# Designing a Minibinder for a DUF551 Domain-Containing Protein

The target is a DUF551 domain-containing protein from Oscillospiraceae, and the binder is a 78-residue minibinder.

Target sequence: MDWIKCTDRMPPDMEPVMVTVRVNDGGKQTWVDARYNPEYKEWEQLADAVGDYWEGLGKDYEVTHWMPYPEPAED

Starting binder sequence: SLPDVSNMSIKELIQYIYAIIESGASLEDAQELFRQVRDWIRTQASEDNLEEAIELAWALRALREYIREVREREARAQ

Predicted structure:
């Protein structure tokens, strides 16, 4: 369990979180490089692979769920 | 040069990420690996492999920190 619906609550800060994203074509993706800006109420993703520049998601993606990064599981 | 990440298991990718950080990979190689692994996660993570995908995401976060450190180091060089 552990996914939080965006309709229930949004992340309280800008720490990166995992997200479920609805794609324009109806598919779903899991992203690990998203953050929510609660001041502007906007989701952001890392632009390109540089690791220090954030940009908006645009129209093709809608974040539906999020969860904080858990500690890595071990088997 | 970088291996084809599409042929690697999640555990192999994790090991490779930490290995290239430890070896001091170039900024170009680290950034390309970051992009490839990020794109892989976006397309391949699912309920079936979520715990492993989370481990990979932690490794990718470590790679992002490495990239930032290299860029800062290069910016300070004169």
């Amino acid at each position: 369990m552990d996914w939080i619906k965006c309709t229930d609550r949004m992340p309280p800060d800008m720490e990166p979180v995992m997200v479920t994203v609805r794609v324009n074509d109806g598919g779903k993706q899991t992203w690990v490089d998203a953050r929510y800006n609660p001041e502007y109420k906007e989701w952001e993703q890392l632009a390109d692979a540089v690791g220090d520049y954030w940009e908006g998601l645009g129209k093709d993606y809608e974040v539906t769920h999020w969860m904080p990064y858990p500690e890595p599981a071990e088997d | 040069s970088l291996p084809d990440v599409s042929n690697m298991s999640i555990k192999e990718l994790i090991q490779y990420i930490y290995a290239i950080i430890e070896s001091g990979a170039s900024l170009e190689d680290a950034q390309e690996l970051f992009r490839q692994v990020r794109d892989w996660i976006r397309t391949q993570a699912s309920e079936d492999n979520l715990e492993e995908a989370i481990e990979l995401a932690w490794a990718l976060r470590a790679l992002r920190e490495y990239i930032r450190e290299v860029r800062e180091r290069e910016a300070r060089a004169q």

Every structure and every change in binding described here was computed, with binding judged from a structure prediction model's view of the interface; nothing was measured.

## The loop between helices 2 and 3

The first candidate carried A45G/A53V. Once these mutations were made, the binder was predicted to grip the target more tightly than the starting design did. A45, in the loop, had rested against the target's T30, and G45 only grazed it. V53, on helix 3, made slight contact with the target's V32, where A53 had made none that lasted. The loop residue E47 also gained an H-bond to the target's W3. These small changes do not clearly explain the gain, and the two mutations were not separated. Both were carried forward.

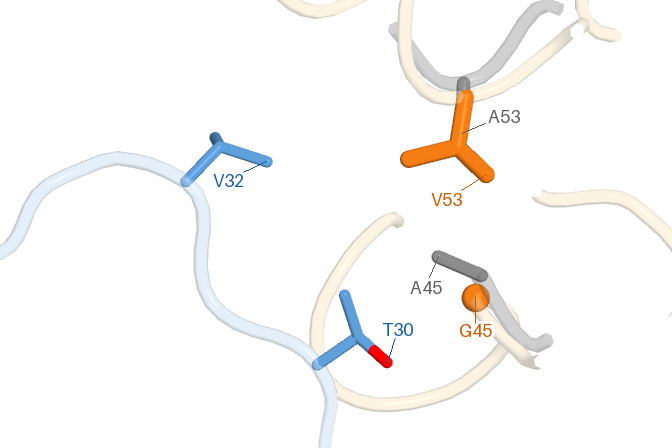
A45G/A53V near the target's T30 and V32, with the old side chains in gray, the new ones in orange and the target's residues in blue. Throughout, dashed lines are the polar contacts of just the one model drawn; a bond that most other predictions lack is treated as absent in the text.

The next candidate was E47A. Its predicted binding strength seemed level with that of the working design. E47 had H-bonded to the target's W3, whereas A47, with no polar side chain, made no lasting contact. The H-bond therefore probably contributed little to the predicted binding. The working design kept E47.

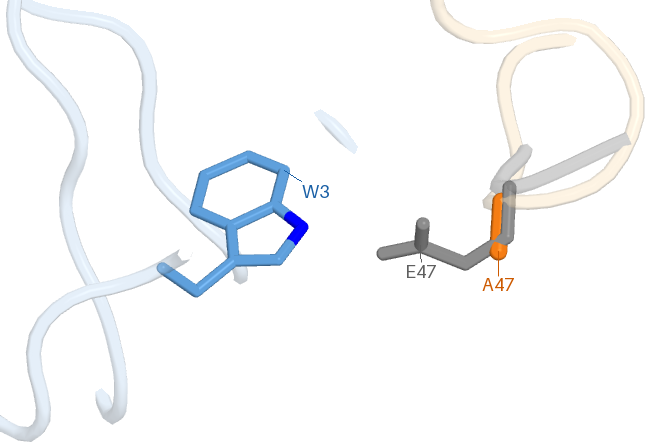
E47A beside the target's W3.

## The far end of helix 3

R71W came next, and the mutation was predicted to help binding. R71 had only skimmed the target's V50, while W71 lay against both V50 and G51. The likely reason is that a large aromatic side chain covers this nonpolar patch better than a charged one. On helix 2, the binder's Q31 also gained contact with V50 and an H-bond to the target's D48. W71 joined the working design.

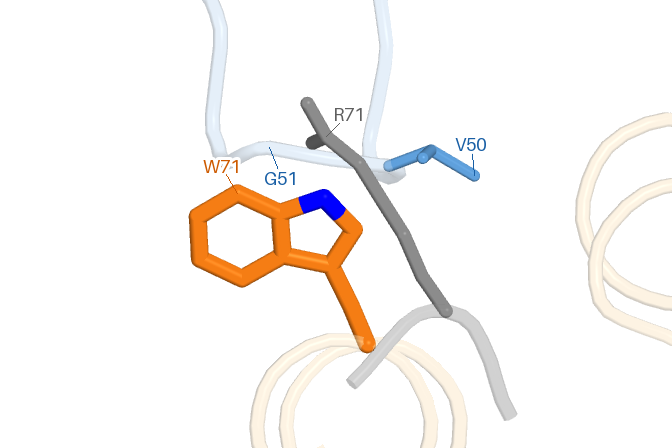
R71W against the target's V50 and G51.

## The loop beside W3

The candidate E47Q returned to the loop. Against the working design, it likely tied on predicted binding. Q47 gave up the H-bond to the target's W3 but leaned against the same residue. Like the alanine result, this suggests that the charge of E47 was not essential. E47 stayed.

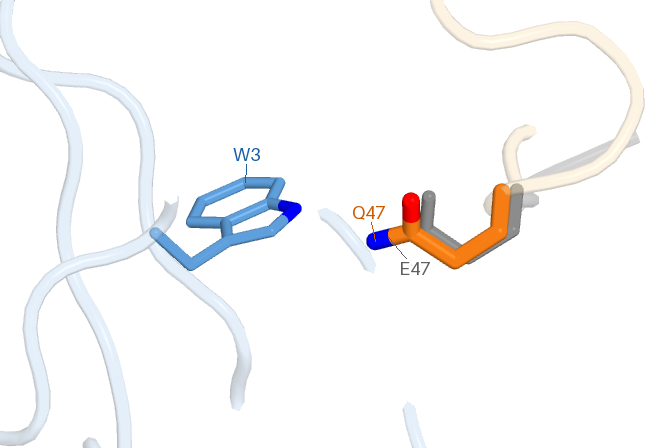
E47Q beside the target's W3.

## The L46 and A49 surface

F34A/G45M/R64Q changed helix 2, the loop and helix 3 together. This variant was predicted to be a far weaker binder than the working design. F34 had covered the target's L46 and A49, but the small A34 reached only V50. M45 settled against T30. R64 had lain on L46, and Q64 instead touched V50 and H-bonded to the backbone of A49. Losing the bulk of F34 may have hurt, but the three mutations cannot be told apart. None was kept.

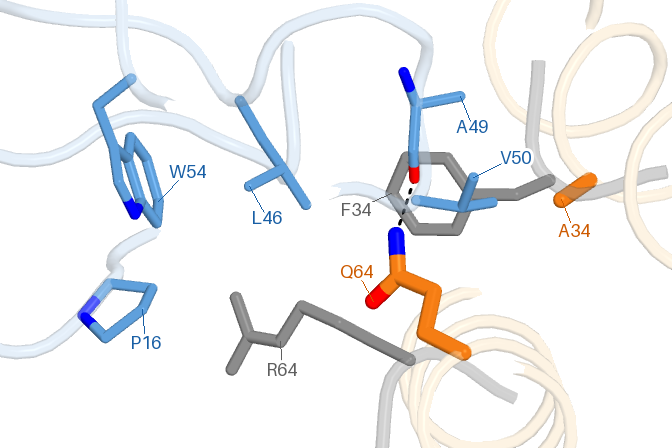
F34A and R64Q near the target's P16, L46, A49, V50 and W54.

## The M18, M67 and P70 surface

The candidate E47D/I54Y/I67V followed. Once these mutations were made, the binder was predicted to grip the target more loosely than the working design did. D47 exchanged the H-bond to W3 for a salt bridge with the target's K28. Y54 kept I54's contacts with M1, M18 and P70 and added M67, while V67 still met A49 and V50. W71 lost its contact with G51, but the contacts as a whole do not account for the decline. The working design was unchanged.

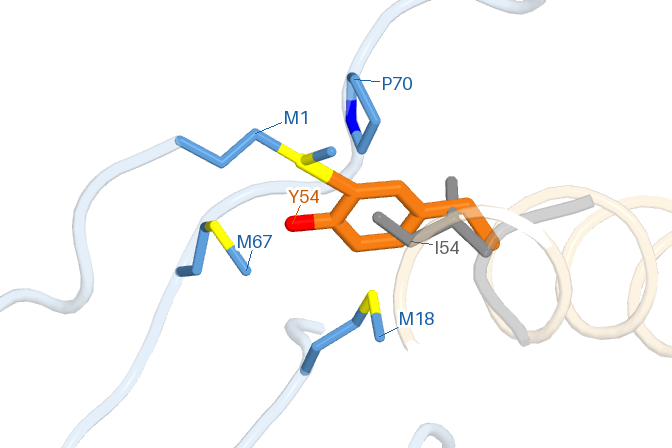
I54Y among the target's M1, M18, M67 and P70.

I41F/G45S/I54M was tried next. Its predicted binding strength seemed far lower than that of the working design. F41 stayed on the target's V32, as I41 had, and S45 made only glancing contacts around T30. M54 gained M67 but lost M1. Nearby, the binder's L50 no longer met W3, and E51 no longer met M1. The wider loss of contact may have contributed, though no single mutation can be blamed. All three were dropped.

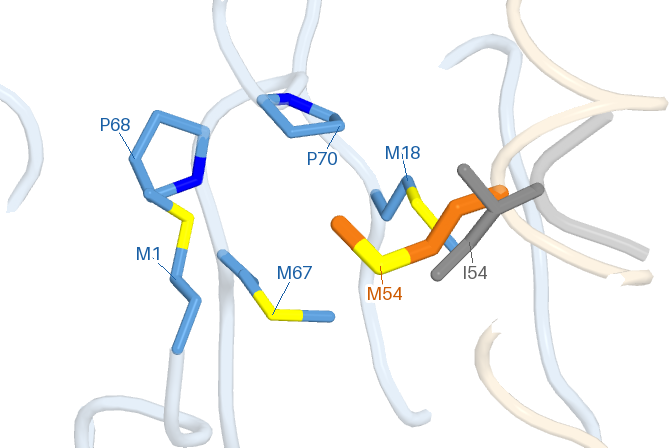
I54M among the target's M1, M18, M67, P68 and P70.

Q31K/R35D/I54K altered two positions on helix 2 and one on helix 3. Together, the mutations were predicted to help binding. Q31 had H-bonded to the target's D48, and K31 formed a salt bridge with it, a pairing of opposite charges that plausibly helped. Position 35 had no lasting contact before or after. K54 touched M67 and P70 but gave up I54's contacts with M1 and M18. The backbone of A57 gained an H-bond to Y69. The share of each mutation is unknown, and all three entered the working design.

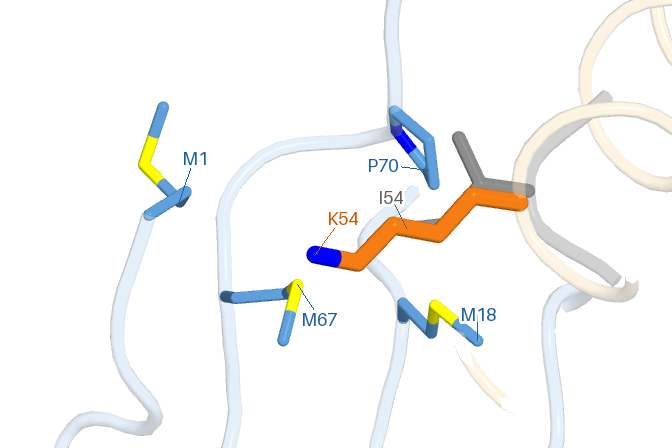
I54K among the target's M1, M18, M67 and P70.

## The V32 and Y69 surface

The candidate A57M changed a single residue on helix 3. Against the working design, it likely lost on predicted binding. A57 had sat against the target's V32, Y69 and P70, with its backbone H-bonded to Y69. M57 kept the three neighbors and added M18, but the backbone H-bond disappeared. The larger side chain probably fitted less well where the helix runs close to the target. A57 was retained.

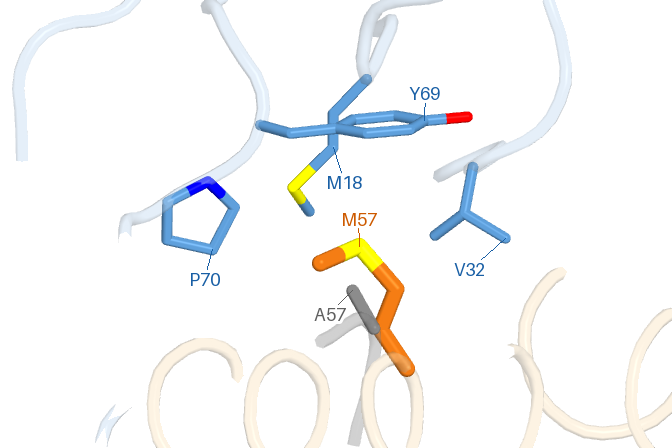
A57M among the target's M18, V32, Y69 and P70.

A57I tested another large side chain there. This variant was predicted to be a far weaker binder than the working design. I57 touched the same four target residues as M57 had, and again the backbone H-bond to Y69 was missing. The shared pattern suggests that added bulk costs more at this position than the extra contact returns. A57 remained.

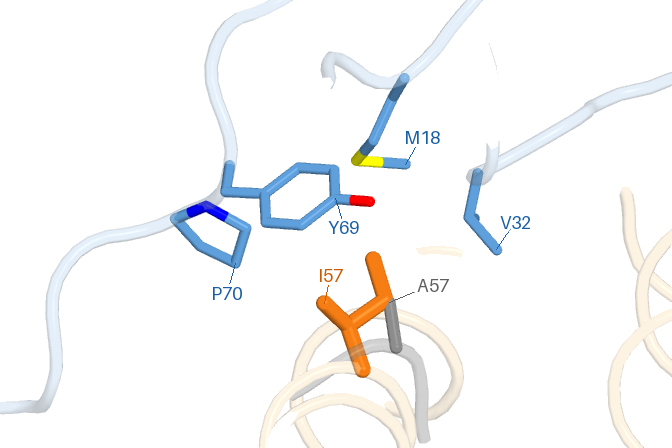
A57I among the target's M18, V32, Y69 and P70.

## From W31 to M67

R42L/K54F paired a mutation on helix 2 with one on helix 3. Once both were made, the binder was predicted to grip the target far more loosely than the working design did. R42 had lain along the target's W31 and H-bonded to Q45, whereas L42 met only Q29. F54 kept M67 and gained M18 but lost P70. L42 cannot replace the polar contact with Q45, which may be part of the cost, but the two effects were not separated. Neither mutation was adopted.

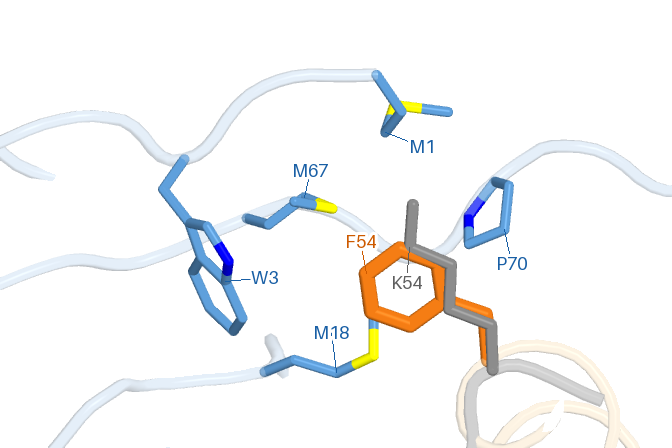
K54F among the target's M1, W3, M18, M67 and P70.

## The A49 and V50 surface

The candidate V53L/I67A changed two nonpolar residues of helix 3. Its predicted binding strength seemed far lower than that of the working design. L53 reached the target's T30, where V53 had made only slight contact with M18. I67 had rested on A49 and V50, but A67 merely brushed V50. K31 also lost its salt bridge with D48. The smaller side chain at 67 probably left part of this surface uncovered, although V53L may share the blame. V53 and I67 stayed.

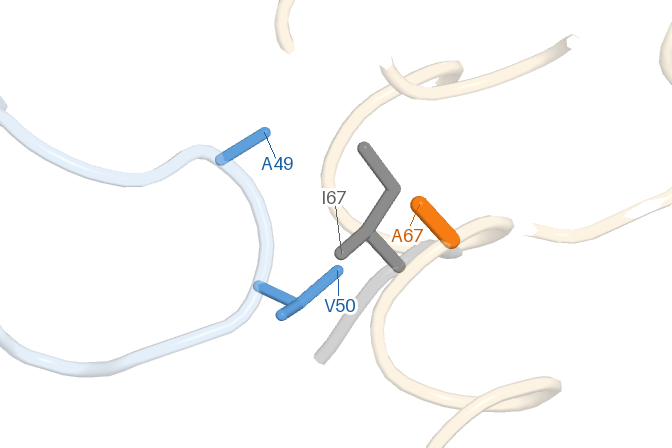
I67A near the target's A49 and V50.

## The W31 and Q45 surface

L27F/R42S/E47R came next, and together the mutations were predicted to hurt binding. F27 settled on the target's V50, which L27 had only grazed. S42 lost both W31 and the H-bond to Q45, touching Q29 and forming a backbone-to-backbone H-bond with T30 instead. R47 formed a salt bridge with the target's D2 and leaned on W3. Serine is too short to replace arginine's reach, a plausible but unisolated cause. The working design stood.

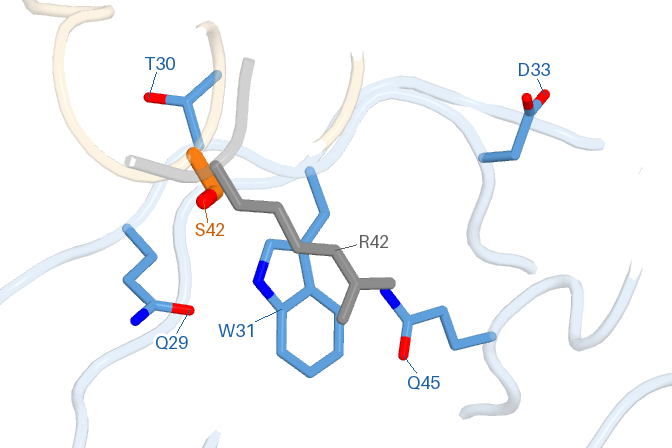
R42S among the target's Q29, T30, W31, D33 and Q45.

R42M tested position 42 alone. Against the working design, it likely lost on predicted binding. M42 still lay against W31 and added Q29, but it lost the H-bond to Q45. Since the nonpolar contact survived, the missing polar contact is the likelier reason for the decline. R42 was kept.

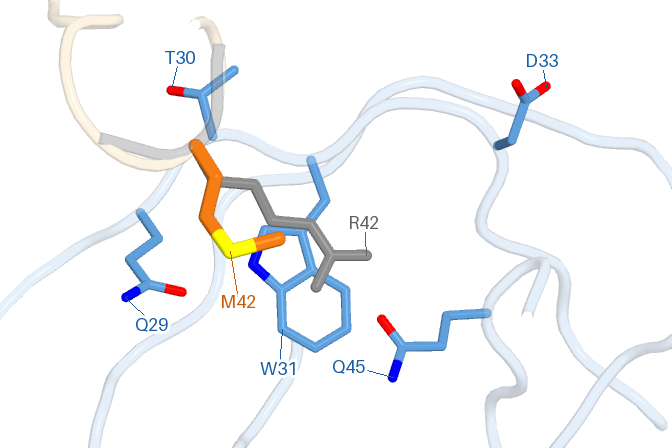
R42M among the target's Q29, T30, W31, D33 and Q45.

## The loop and the edge of helix 3

G45D/E47Q placed two mutations in the loop. This variant was predicted to be a far weaker binder than the working design. Neither D45 nor Q47 made lasting contact with the target, and the H-bond from E47 to W3 was lost. Because E47Q alone had tied in an earlier working design, suspicion falls on G45D, but the contacts do not show why. Both mutations were dropped.

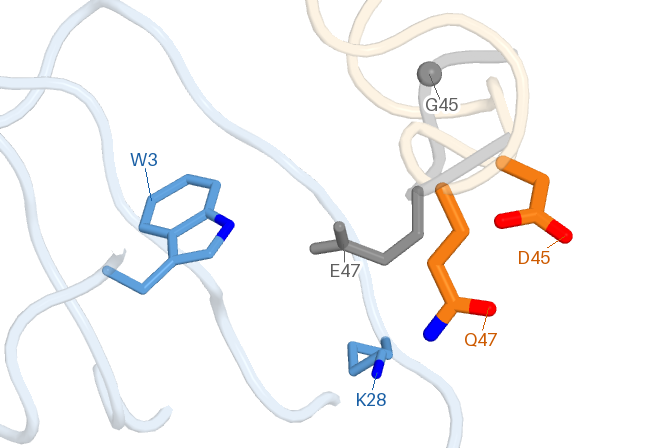
G45D/E47Q near the target's W3 and K28.

S46A/K54R joined a loop mutation to one on helix 3. Once both were made, the binder was predicted to grip the target far more loosely than the working design did. A46 rested on the target's T30, which S46 had only grazed. R54 kept P70 and gained M18 but lost M67. Arginine preserves lysine's positive charge, so charge alone probably does not explain what suits position 54. The mutations were not separated, and neither was kept.

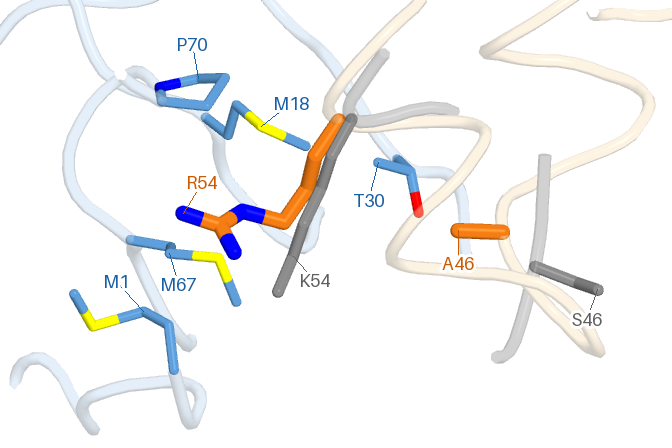
S46A/K54R among the target's M1, M18, T30, M67 and P70.

## The complete interface

The best design was therefore the working design carrying Q31K, R35D, A45G, A53V, I54K and R71W, and its predicted binding was far better than the starting design's.

Final binder sequence: SLPDVSNMSIKELIQYIYAIIESGASLEDAKELFDQVRDWIRTQGSEDNLEEVKELAWALRALREYIREVWEREARAQ

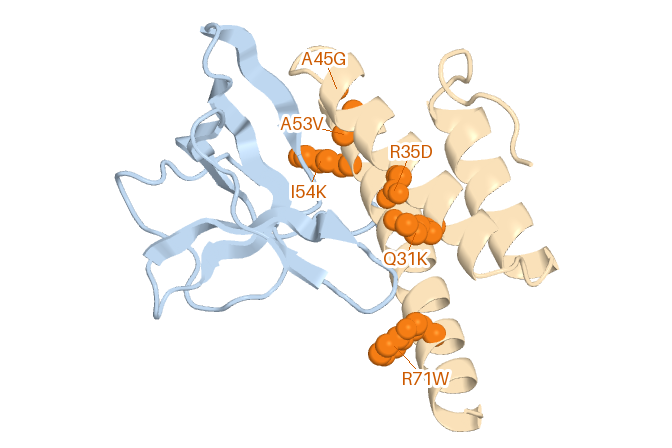
The whole final complex, with the target in pale blue, the binder in pale orange and the side chains that differ from the start as orange spheres.

## What this target wants from a binder

The predictions favor a nonpolar surface flanked by well-placed polar contacts. At position 71, a large aromatic side chain suits the target's V50 and G51, the clearest single gain. F34 and I67 cover L46, A49 and V50, and shrinking either accompanied a loss, though always alongside other mutations.

Position 57 should stay small, since both larger side chains tried alone were predicted to weaken binding. Position 42 favors arginine, which combines contact with W31 and an H-bond to Q45; methionine alone fell short, and leucine and serine appeared in weaker combinations.

Lysine at 31 suits the acidic D48, and lysine at 54 suits M67 and P70, but they arrived together, so their separate worth is uncertain. Tyrosine, methionine, phenylalanine and arginine at 54 all appeared in losing combinations. Glycine at 45 came with a gain, and every replacement for it came with a loss, again never alone. Position 47 is more forgiving: alanine and glutamine each tied when tried alone.

The main things to avoid are bulk at 57, loss of the polar contact at 42 and, more tentatively, smaller side chains at 34 and 67.